Target: MAHPAEIQLSNLSGSWLMDKTKSDDLDAVLKLQGIGWLMRKTINASSVTLNFTQSEELDSSTNELVQCVTMQQALVGGIKGAPQKTSLNWTDSRYNDPVFGSGTVRSCFVKGVKTSSGKVQPDLINTVELKGERGPGDEKFLAQGVVVDTRIETTEQYLGKAFLQGFLQSTDYGWATEQLWALEEVDGNVCLTRKIVVTKGGSTEVARLVYRYAS
Starting binder: QVQLQESGGGLVQAGGSLRLSCAASERSISNYAMGWFRQAPGREREFLAQISSDGDSTYYAESVKDRTTISRDNAKNTVYLEMNNLNADDTGIYFCAAIILSPLGLVGLKTYWGQGTQVTVSS

Predicted structure:
Amino acid sequence: MAHPAEIQLSNLSGSWLMDKTKSDDLDAVLKLQGIGWLMRKTINASSVTLNFTQSEELDSSTNELVQCVTMQQALVGGIKGAPQKTSLNWTDSRYNDPVFGSGTVRSCFVKGVKTSSGKVQPDLINTVELKGERGPGDEKFLAQGVVVDTRIETTEQYLGKAFLQGFLQSTDYGWATEQLWALEEVDGNVCLTRKIVVTKGGSTEVARLVYRYAS
Amino acid sequence: QVQLQESGGGLVQAGGSLRLSCAASERSISNYAMGWFRQAPGREREFLAQISSDGDSTYYAESVKDRTTISRDNAKNTVYLEMNNLNADDTGIYFCAAIILSPLGLVGLKTYWGQGTQVTVSS
């Protein structure tokens, strides 16, 4: 189902369904994050839906409006996670999660830079000081250019919010994950993609997920 | 953390019915999806039934869906399993589970298990 032309990363509101045929296998990433075999099997057998709501809220500490994204994940059979709201100002928010323990999350929009091939590359925020290091191939994986929605002119305004970069750091379990979201063409359709890099104790696992607009 | 205690097990005649309760404590179950699982001797624990936190959605394993009902009473902090037309293959330990999905990172599930209650089906 094609998403409305008004949908951009600056307004993802709606429901998005994981396309398992175009997504990488999550098993290695989930295993590195400490998810047990039975639960990984359950996740791999299920349909995953993301429900987004975006809002603007006054940040009491800076007295400025801050863009926020709220995401709720759901699996088949009515298993839903609590909605998680994140301010898109690259400022740490704490989480205390019954599955992943305690840690911090930060996110923000990242601008796109148009290349000579017509693809758009993310101008990634450097996270080496936060997680210690980026693996040899991780920067290439995250920074690869994408084909954005060809129905939309790639103006400076559009490119300014072409990507969403997230960084999560576990306090309890020692992993960190860097994620990059984009709206890009996949096999002729505009999809929401999510590139994931998880590191723990010198090990790295990566996955690229593809979600289709459902409503 | 939520604590779960099953009751209602015991010896049942083949063709009879099973009615189990799972009482929760330390936490309200109103925010958890709840499930029932069982483990027969020498076999892996298997899924039977699941109910959403608000009770509006249920999901059953294909092998038992025509004879099984899961329900919940959030005011009593309790979840129930009814299963009819029992046979010897239904013998095992039955476990209640509270299931939570992480909103963070990738999809993550955690399950809090009860102690289990033995059900034995005699011919």

The target is a calycin-like protein from Petromyces alliaceus, possibly one domain of it, and the binder is a 123-residue nanobody. Every structure and every outcome below comes from a computer model, not from an experiment. Residues are numbered sequentially along each chain shown.

The site is mostly nonpolar. Target residues Leu26, Ile43, Val48, Leu75, Ile79 and Ile196 offer greasy surface, while Asp97, Lys80 and exposed backbone offer polar partners. In the starting model the binder's CDR3 does most of the work: Leu101 lies against the stretch from Gln73 to Leu75 and against Ile79 to Gly81, Ser102 hydrogen-bonds to Asp97, and Leu104, Leu106, Val107 and Leu109 cover nonpolar patches. CDR1 and CDR2 add a little through Ala33, Gln50 and Ser52.

The first round makes one CDR3 substitution, Val107Pro. Predicted affinity is essentially unchanged, so the baseline stays as it is. Val107 sits against the target's Ile43, Val48 and Leu75; Pro107 keeps Ile43 and picks up Leu26 instead. One small nonpolar side chain replaces another on a nonpolar surface, which probably explains the near tie.

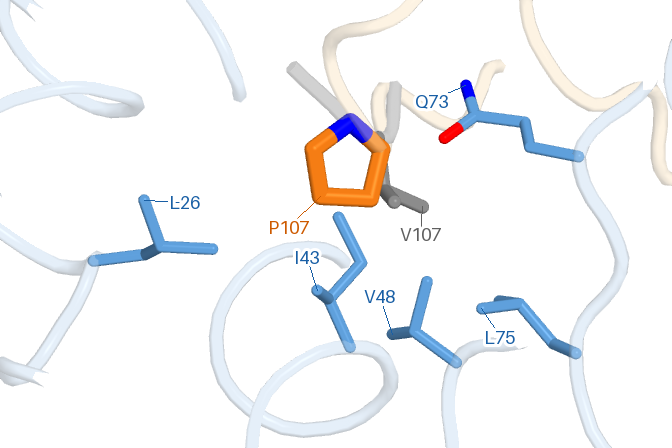
Val107Pro on the binder, with the old side chain in gray, the new one in orange and target residues Leu26, Ile43, Val48, Gln73 and Leu75 in blue. Here and below, any dashes link polar atoms that lie close in one sampled model; the text counts only contacts that most of the models share.

The next round combines Ser53Trp in CDR2 with Ile100Gly, Val107Pro and Thr111Val in CDR3. Predicted affinity is higher, and all four become part of the baseline. Ser53 has no steady contact, whereas Trp53 lies along the target's Lys80, Gly81, Ala82 and Pro83, its side chain hydrogen-bonding to the backbone of Gly81. Gly100 gives up Ile100's contact with Pro98, Pro107 now meets Met18, Leu26 and Val48, and Val111, like Thr111, only grazes Met39. The large aromatic surface of Trp53 is the most visible gain, but the pose also shifts and the four changes are not separated, so the credit stays shared.

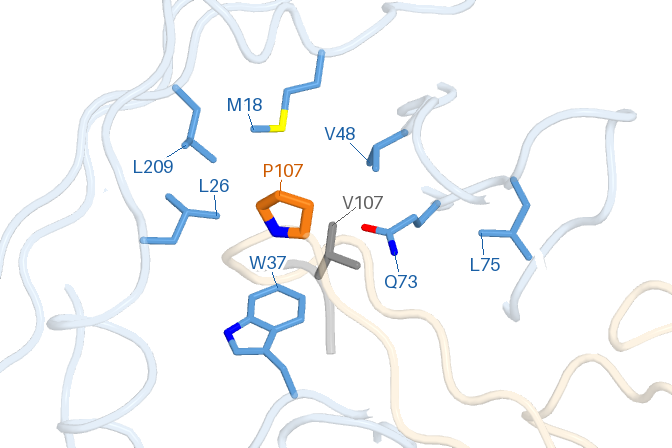
Val107Pro on the binder, with target residues Met18, Leu26, Trp37, Val48, Gln73, Leu75 and Leu209.

Now a single CDR1 substitution, Tyr32Phe. It is favored by the calculation and joins the baseline. Both rings rest against the target's Pro98, and Tyr32's hydroxyl has no recorded partner there, so a plainer ring plausibly suits this nonpolar spot better. Nearby, the binder's Arg27 and Asn31 gain side-chain hydrogen bonds to the backbones of Asp97 and Asn96, although Gly105 loses a backbone hydrogen bond to Arg194.

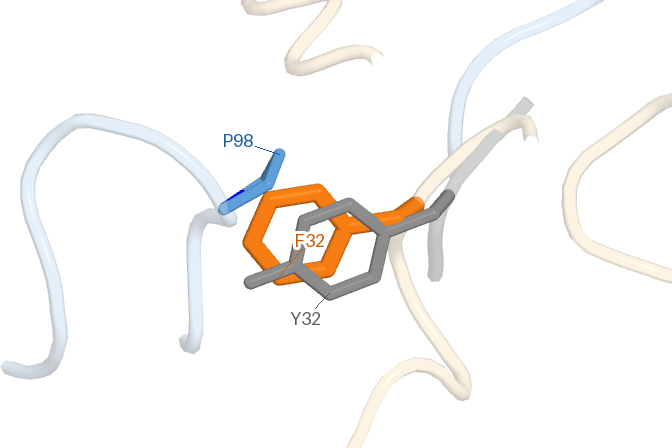
Tyr32Phe on the binder, beside target residue Pro98.

Four substitutions follow together: Ser52Pro and Thr58Asn in CDR2, Leu101Met and Ser102Pro in CDR3. They are predicted to destabilize the complex severely, and the baseline is kept. Ser52 loses its hydrogen bond to the backbone of the target's Lys80, and Ser102 loses both its backbone hydrogen bond to Gln73 and its bond to Asp97. Met101 still touches Gln73 and Gly81 but no longer Leu75, while position 58 has little contact either way. Proline has no hydroxyl and no backbone N–H to offer, which likely hurts at 52 and 102, though the group can't be divided further.

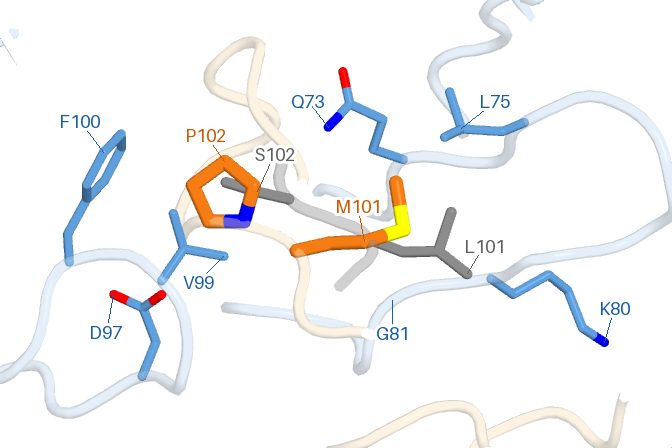
Leu101Met and Ser102Pro on the binder, with target residues Gln73, Leu75, Lys80, Gly81, Asp97, Val99 and Phe100.

The next set is Trp53Phe in CDR2 with Leu106Ser, Gly108Tyr and Leu109Val in CDR3. Predicted affinity is lower, and none of the four is kept. Phe53 still covers Lys80 through Pro83 but lacks the side-chain hydrogen bond to Gly81. Leu106 goes from firm contact with Leu30, Trp37, Val99 and Phe100 to a light touch as serine, and its backbone hydrogen bond to Gln73 disappears. Tyr108 gains Leu30 and Arg40, and Val109 holds its surroundings more loosely than Leu109. A small polar serine in a greasy pocket is a plausible part of the cost, but nothing here isolates it.

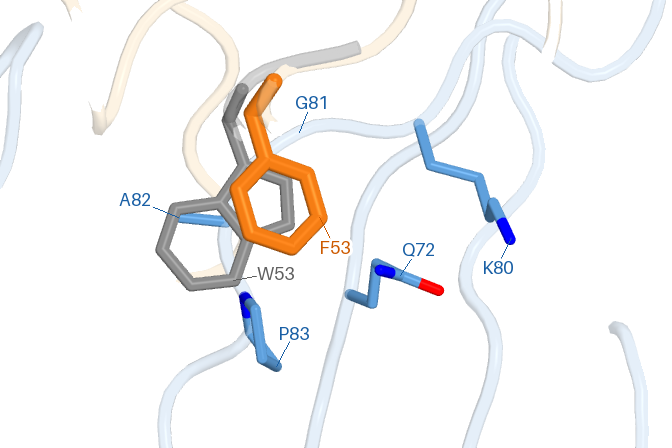
Trp53Phe on the binder, with target residues Gln72, Lys80, Gly81, Ala82 and Pro83.

Another group pairs Asn31Lys in CDR1 with Gly100Pro, Pro107Tyr and Leu109Val in CDR3. The calculation disfavors it, and the baseline doesn't move. Lys31 keeps the hydrogen bond to the backbone of Asn96 but trades Pro98 for Ala82. Pro100 meets Pro98 and Val99 more firmly than Gly100 does, and Tyr107 adds Leu209 to Met18 and Leu26. Only Val109 clearly loosens, giving up firm contact with Thr42 and Leu75. These contacts don't explain the drop.

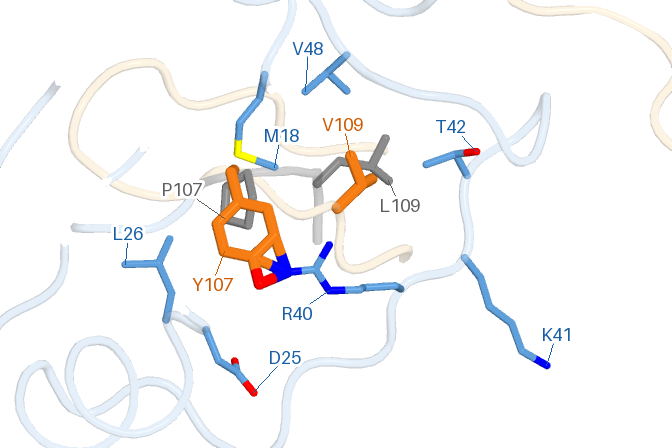
Pro107Tyr and Leu109Val on the binder, with target residues Met18, Asp25, Leu26, Arg40, Lys41, Thr42 and Val48.

Leu109Val now gets a round to itself. Predicted affinity is higher, and Val109 enters the baseline. That is not what a contact tally would suggest: Leu109 rests on Thr42 and Leu75, while Val109 only brushes Trp37, Val48 and Leu75. The contacts give no clear reason; perhaps the smaller side chain simply fits with less crowding. The result also hints that the two preceding groups are held back by something other than Val109.

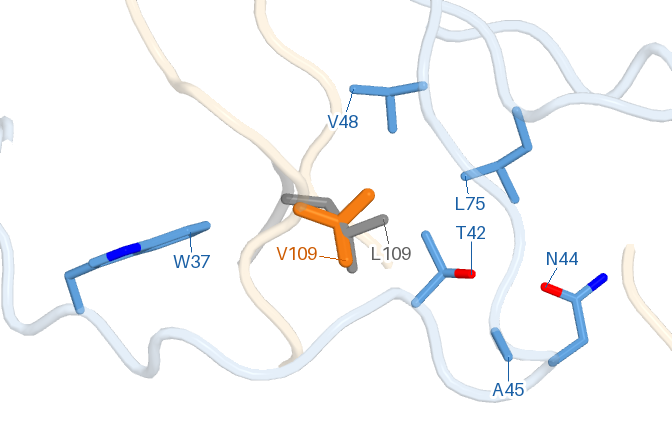
Leu109Val on the binder, with target residues Trp37, Thr42, Asn44, Ala45, Val48 and Leu75.

Pro103Tyr, in the middle of CDR3, is a substitution predicted to destabilize the complex by a large margin, so Pro103 stays. The proline nestles against the target's Met71, Gln72 and Gln84, with a backbone hydrogen bond to Arg194. Tyr103 reaches many more residues, from Ala82 to Gln84 and Tyr95 to Pro98, and hydrogen-bonds to Asn96 and Asp97. Yet the pose shifts, and Ser52 loses its hold on Lys80. The likeliest reading is that the bulky ring forces a rearrangement that its new contacts don't repay.

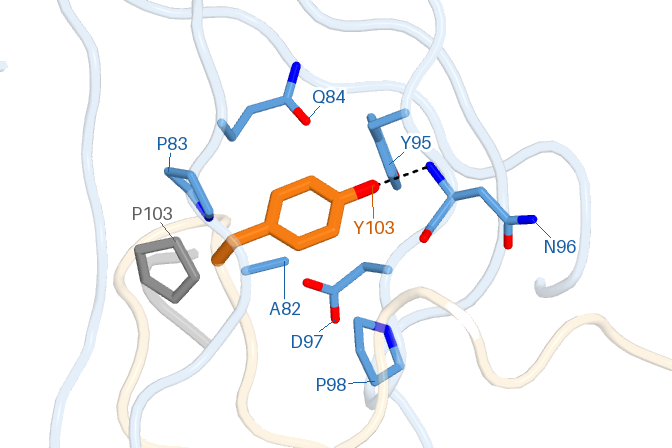
Pro103Tyr on the binder, with target residues Ala82, Pro83, Gln84, Tyr95, Asn96, Asp97 and Pro98.

Next comes Leu101Val, a trim of one CDR3 side chain. Predicted affinity is far lower, and the leucine is retained. Leu101 spans Gln73, Leu75, Lys80 and Gly81; Val101 holds only Gln73 and Gly81. The pose shifts as well, costing Ser52's hydrogen bond to the Lys80 backbone and Tyr59's contact with Ile79. Valine is probably too small to fill the space that leucine fills here.

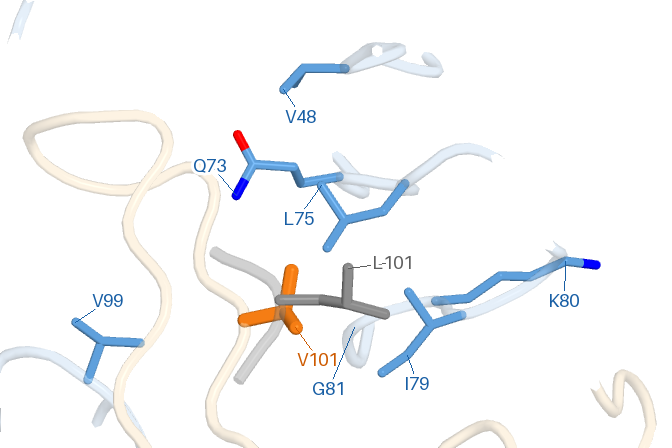
Leu101Val on the binder, with target residues Val48, Gln73, Leu75, Ile79, Lys80, Gly81 and Val99.

In CDR1, Arg27Ser is disfavored by the calculation, and the arginine remains in the baseline. Arg27's side chain hydrogen-bonds to the backbones of the target's Asp97 and Pro98; Ser27 has no steady contact at all. Further off, Leu106 and Pro107 lose Trp37, and Lys110 loses its hydrogen bond to the Gly36 backbone. Serine is likely too short to replace the arginine's reach.

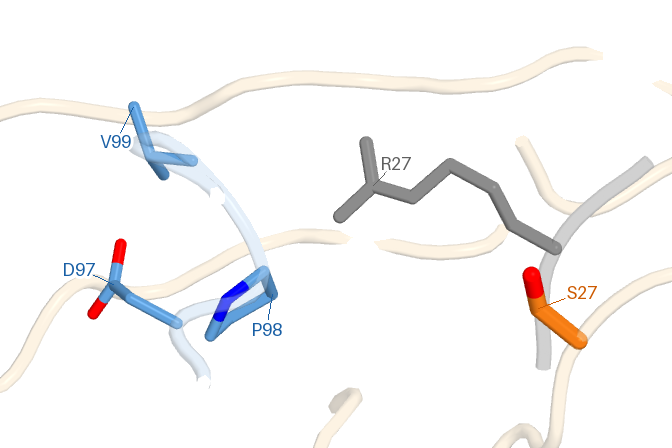
Arg27Ser on the binder, with target residues Asp97, Pro98 and Val99.

The following round combines Arg27Lys with Leu104Asp, Gly108Ala and Tyr112Leu. The complex is predicted to be far less stable, and all four are dropped. Lys27 swaps the arginine's backbone partners for a hydrogen bond to Asn96 and contact with Pro98. Leu104 covers Tyr95, Asp97, Phe100 and Leu168; Asp104 keeps only Leu168 from that set, with a new hydrogen bond to Gln33. Ala108 and Leu112 each gain some nonpolar contact. A negative charge replacing a greasy side chain is a likely burden, though the pose shifts and the changes arrive together.

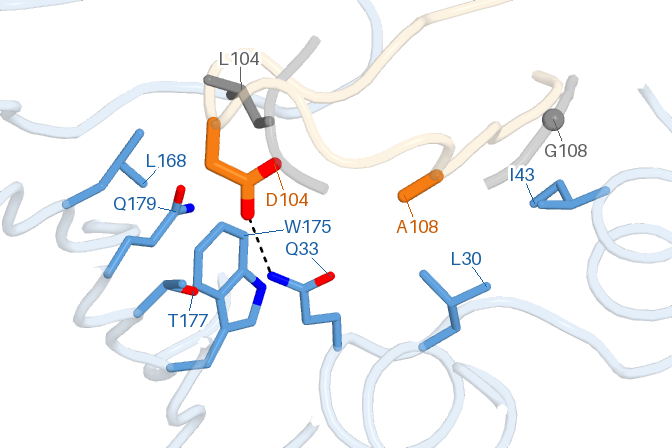
Leu104Asp and Gly108Ala on the binder, with target residues Leu30, Gln33, Ile43, Leu168, Trp175, Thr177 and Gln179.

Arg27Gln, Ile51Pro, Tyr59Phe and Pro103Gly are tried as a set. Predicted affinity is far lower, and the baseline stands. The model gives no reliable placement for this variant, so its new contacts can't be read. What is at stake is clearer: Arg27's hydrogen bonds, Tyr59's contact with Ile79, and Pro103's fit against Met71, Gln72 and Gln84. Which change does the damage remains unknown.

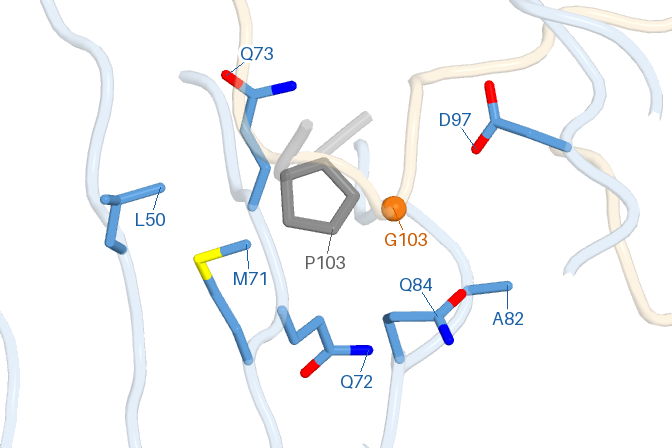
Pro103Gly on the binder, with target residues Leu50, Met71, Gln72, Gln73, Ala82, Gln84 and Asp97.

Val111Asp puts a charge near the end of CDR3. The calculation strongly disfavors it, and Val111 is kept. The valine sits against the target's Ile43, while Asp111 finds no steady partner. The pose shifts too, and the hydrogen bonds from Arg27 and Asn31 to the target's backbone vanish. A negative charge beside a nonpolar isoleucine, with nothing recorded to balance it, is a reasonable explanation.

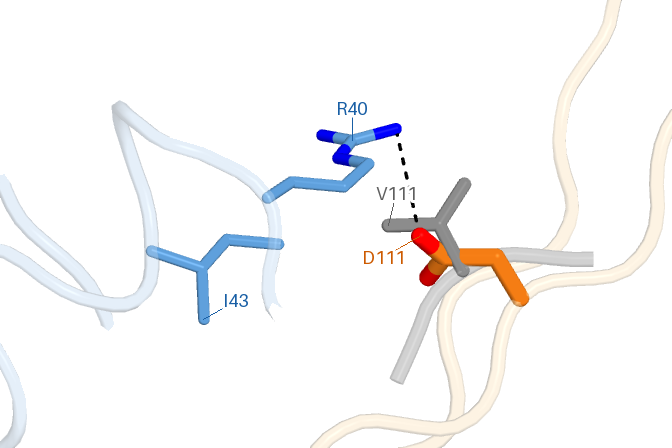
Val111Asp on the binder, with target residues Arg40 and Ile43.

The next combination is Phe32Leu, Ser57Thr, Tyr59Leu and Leu101Pro. It is predicted to destabilize the complex heavily, and nothing carries over. Leu32 still meets Pro98, Thr57 gains Ile79, and Leu59 extends to Val76 and Gly77. Pro101, however, abandons Gln73, Leu75, Lys80 and Gly81 for faint touches elsewhere, and the pose shifts. Losing Leu101's greasy anchor probably matters, but this group doesn't prove it.

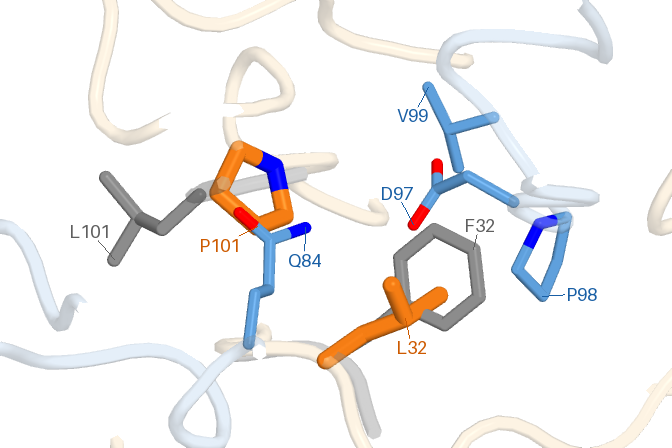
Leu101Pro and Phe32Leu on the binder, with the old binder laid onto the new pose and target residues Gln84, Asp97, Pro98 and Val99.

Asp56Tyr changes a CDR2 residue at the edge of the interface. Predicted affinity falls sharply, and Asp56 stays. Its only recorded contact is a light one with the target's Lys80, and Tyr56 has none. Elsewhere, Ser102 loses its backbone hydrogen bond to Gln73, and Leu106 loses Trp37 and Val99 as the pose shifts. Removing a negative charge near a positive lysine may contribute, but so slight a contact hardly accounts for the size of the drop.

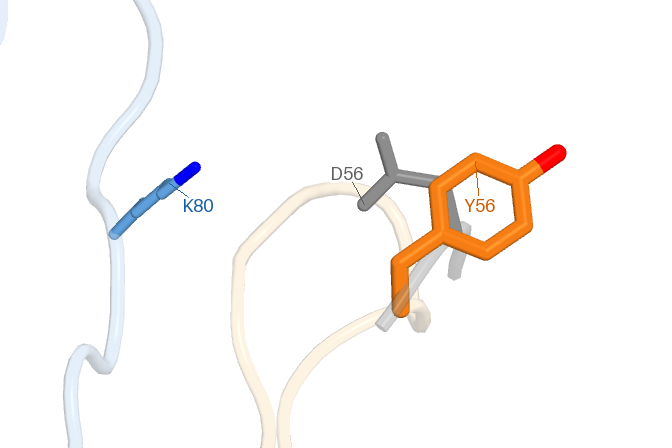
Asp56Tyr on the binder, beside target residue Lys80.

Arg27Lys, Ser52Asn, Tyr59Glu and Leu104Pro come together next. The calculation disfavors the set by a wide margin, leaving the baseline unchanged. Again the model can't place the variant reliably, so there are no new contacts to compare. The original residues supply hydrogen bonds to the backbones of Asp97, Pro98 and Lys80, plus nonpolar contact with Ile79 and Leu168. Glu59 would bring a charge to the Ile79 contact, a plausible problem that can't be singled out.

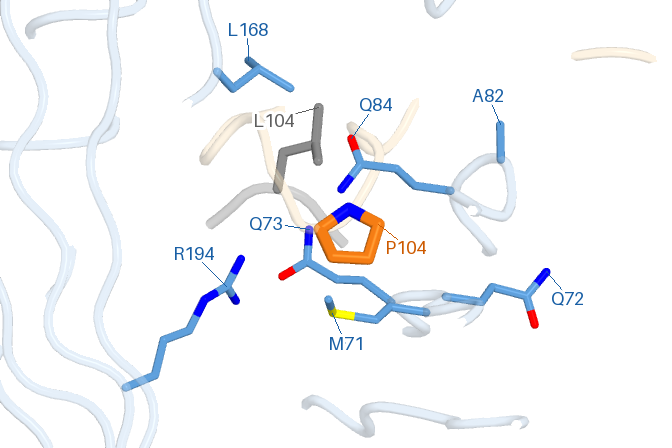
Leu104Pro on the binder, with target residues Met71, Gln72, Gln73, Ala82, Gln84, Leu168 and Arg194.

Another group joins Arg27Tyr with Ala97Gly, Gly108Pro and Tyr112Leu. Predicted affinity is much lower, and the four are set aside. Tyr27 makes no steady contact, so both of Arg27's backbone partners are lost. Pro108 gains Leu30, while positions 97 and 112 show no steady contact after the change. Pro103 loses its backbone hydrogen bond to Arg194, and Leu104 exchanges Gln179 for Arg194. The missing arginine bonds probably count, with the other shares unresolved.

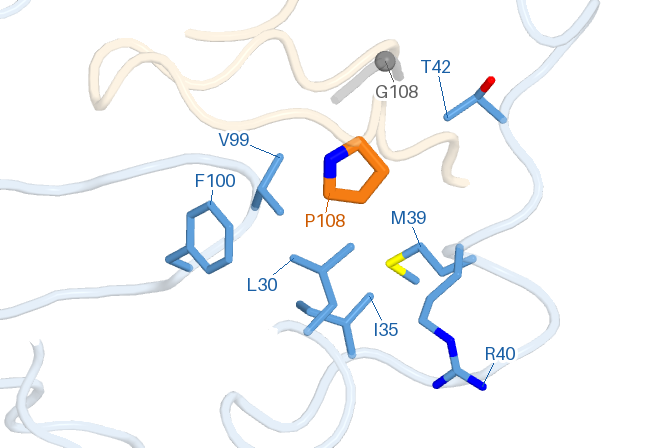
Gly108Pro on the binder, with target residues Leu30, Ile35, Met39, Arg40, Thr42, Val99 and Phe100.

Ile51Met, Ser52Tyr and Thr58Phe in CDR2 are then joined by Lys110Tyr in CDR3. The complex is predicted to be much less stable, and the baseline holds. Tyr52 replaces Ser52's hydrogen bond to the Lys80 backbone with one to Gly78 and leans on Ile79. Tyr110 gives up the hydrogen bond to the Gly36 backbone but covers Met39, Ile43, Val99 and Phe100. Arg27 even gains a salt bridge with Asp172. Against that, Trp53 loses its backbone pairing with Lys80, and Tyr59 loses Ile79. The contacts are mixed and don't settle the cause.

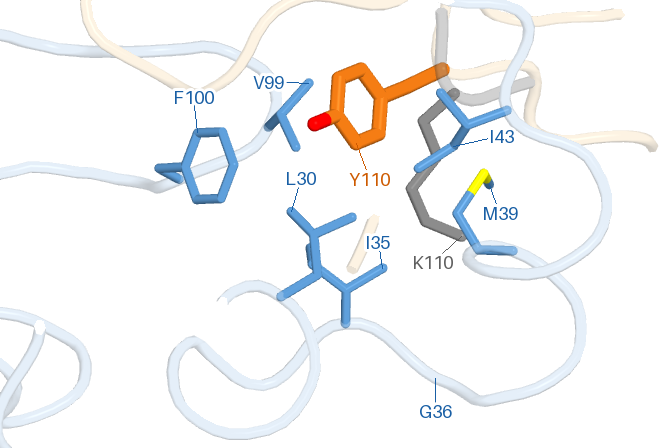
Lys110Tyr on the binder, with target residues Leu30, Ile35, Gly36, Met39, Ile43, Val99 and Phe100.

With the rounds complete, the overall best is the baseline set by Leu109Val. It carries Tyr32Phe, Ser53Trp, Ile100Gly, Val107Pro, Leu109Val and Thr111Val, and its predicted affinity is far higher than that of the starting binder.
Final binder: QVQLQESGGGLVQAGGSLRLSCAASERSISNFAMGWFRQAPGREREFLAQISWDGDSTYYAESVKDRTTISRDNAKNTVYLEMNNLNADDTGIYFCAAIGLSPLGLPGVKVYWGQGTQVTVSS

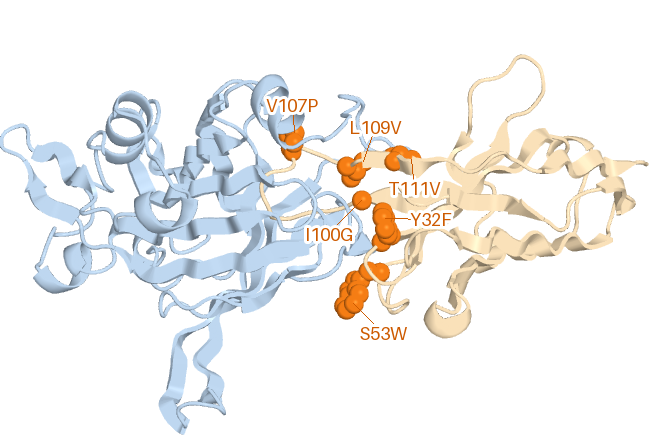
The whole final complex, with the target in pale blue, the binder in pale orange and the side chains that differ from the start as orange spheres.

So what does this target want from a binder? The predictions favor a CDR3 that is greasy, closely fitted and polar only where a partner waits. The best-supported position is 101, where leucine spans Gln73, Leu75, Lys80 and Gly81 and even valine costs a great deal. Position 103 favors compact proline over bulky tyrosine, however many contacts the tyrosine makes. Position 111 wants a nonpolar side chain near Ile43, not a negative charge, and 109 favors valine over leucine. At 107, proline and valine score alike in the starting binder.

In CDR1, position 27 calls for a long side chain that can hydrogen-bond to the backbones of Asp97 and Pro98. Arginine does this and serine can't; lysine, glutamine and tyrosine appear only in losing groups. Position 32 favors phenylalanine over tyrosine against Pro98. In CDR2, Asp56 is worth keeping, although its contacts don't fully show why.

Other lessons are more tentative because the changes came in groups. Trp53 over Lys80 to Pro83, small hydrogen-bonding serines at 52 and 102, and nonpolar leucines at 104 and 106 all look useful, but none is isolated. The main things to avoid are charges on the greasy patches, bulk where the fit is already close, and the assumption that more contacts mean a better predicted binder.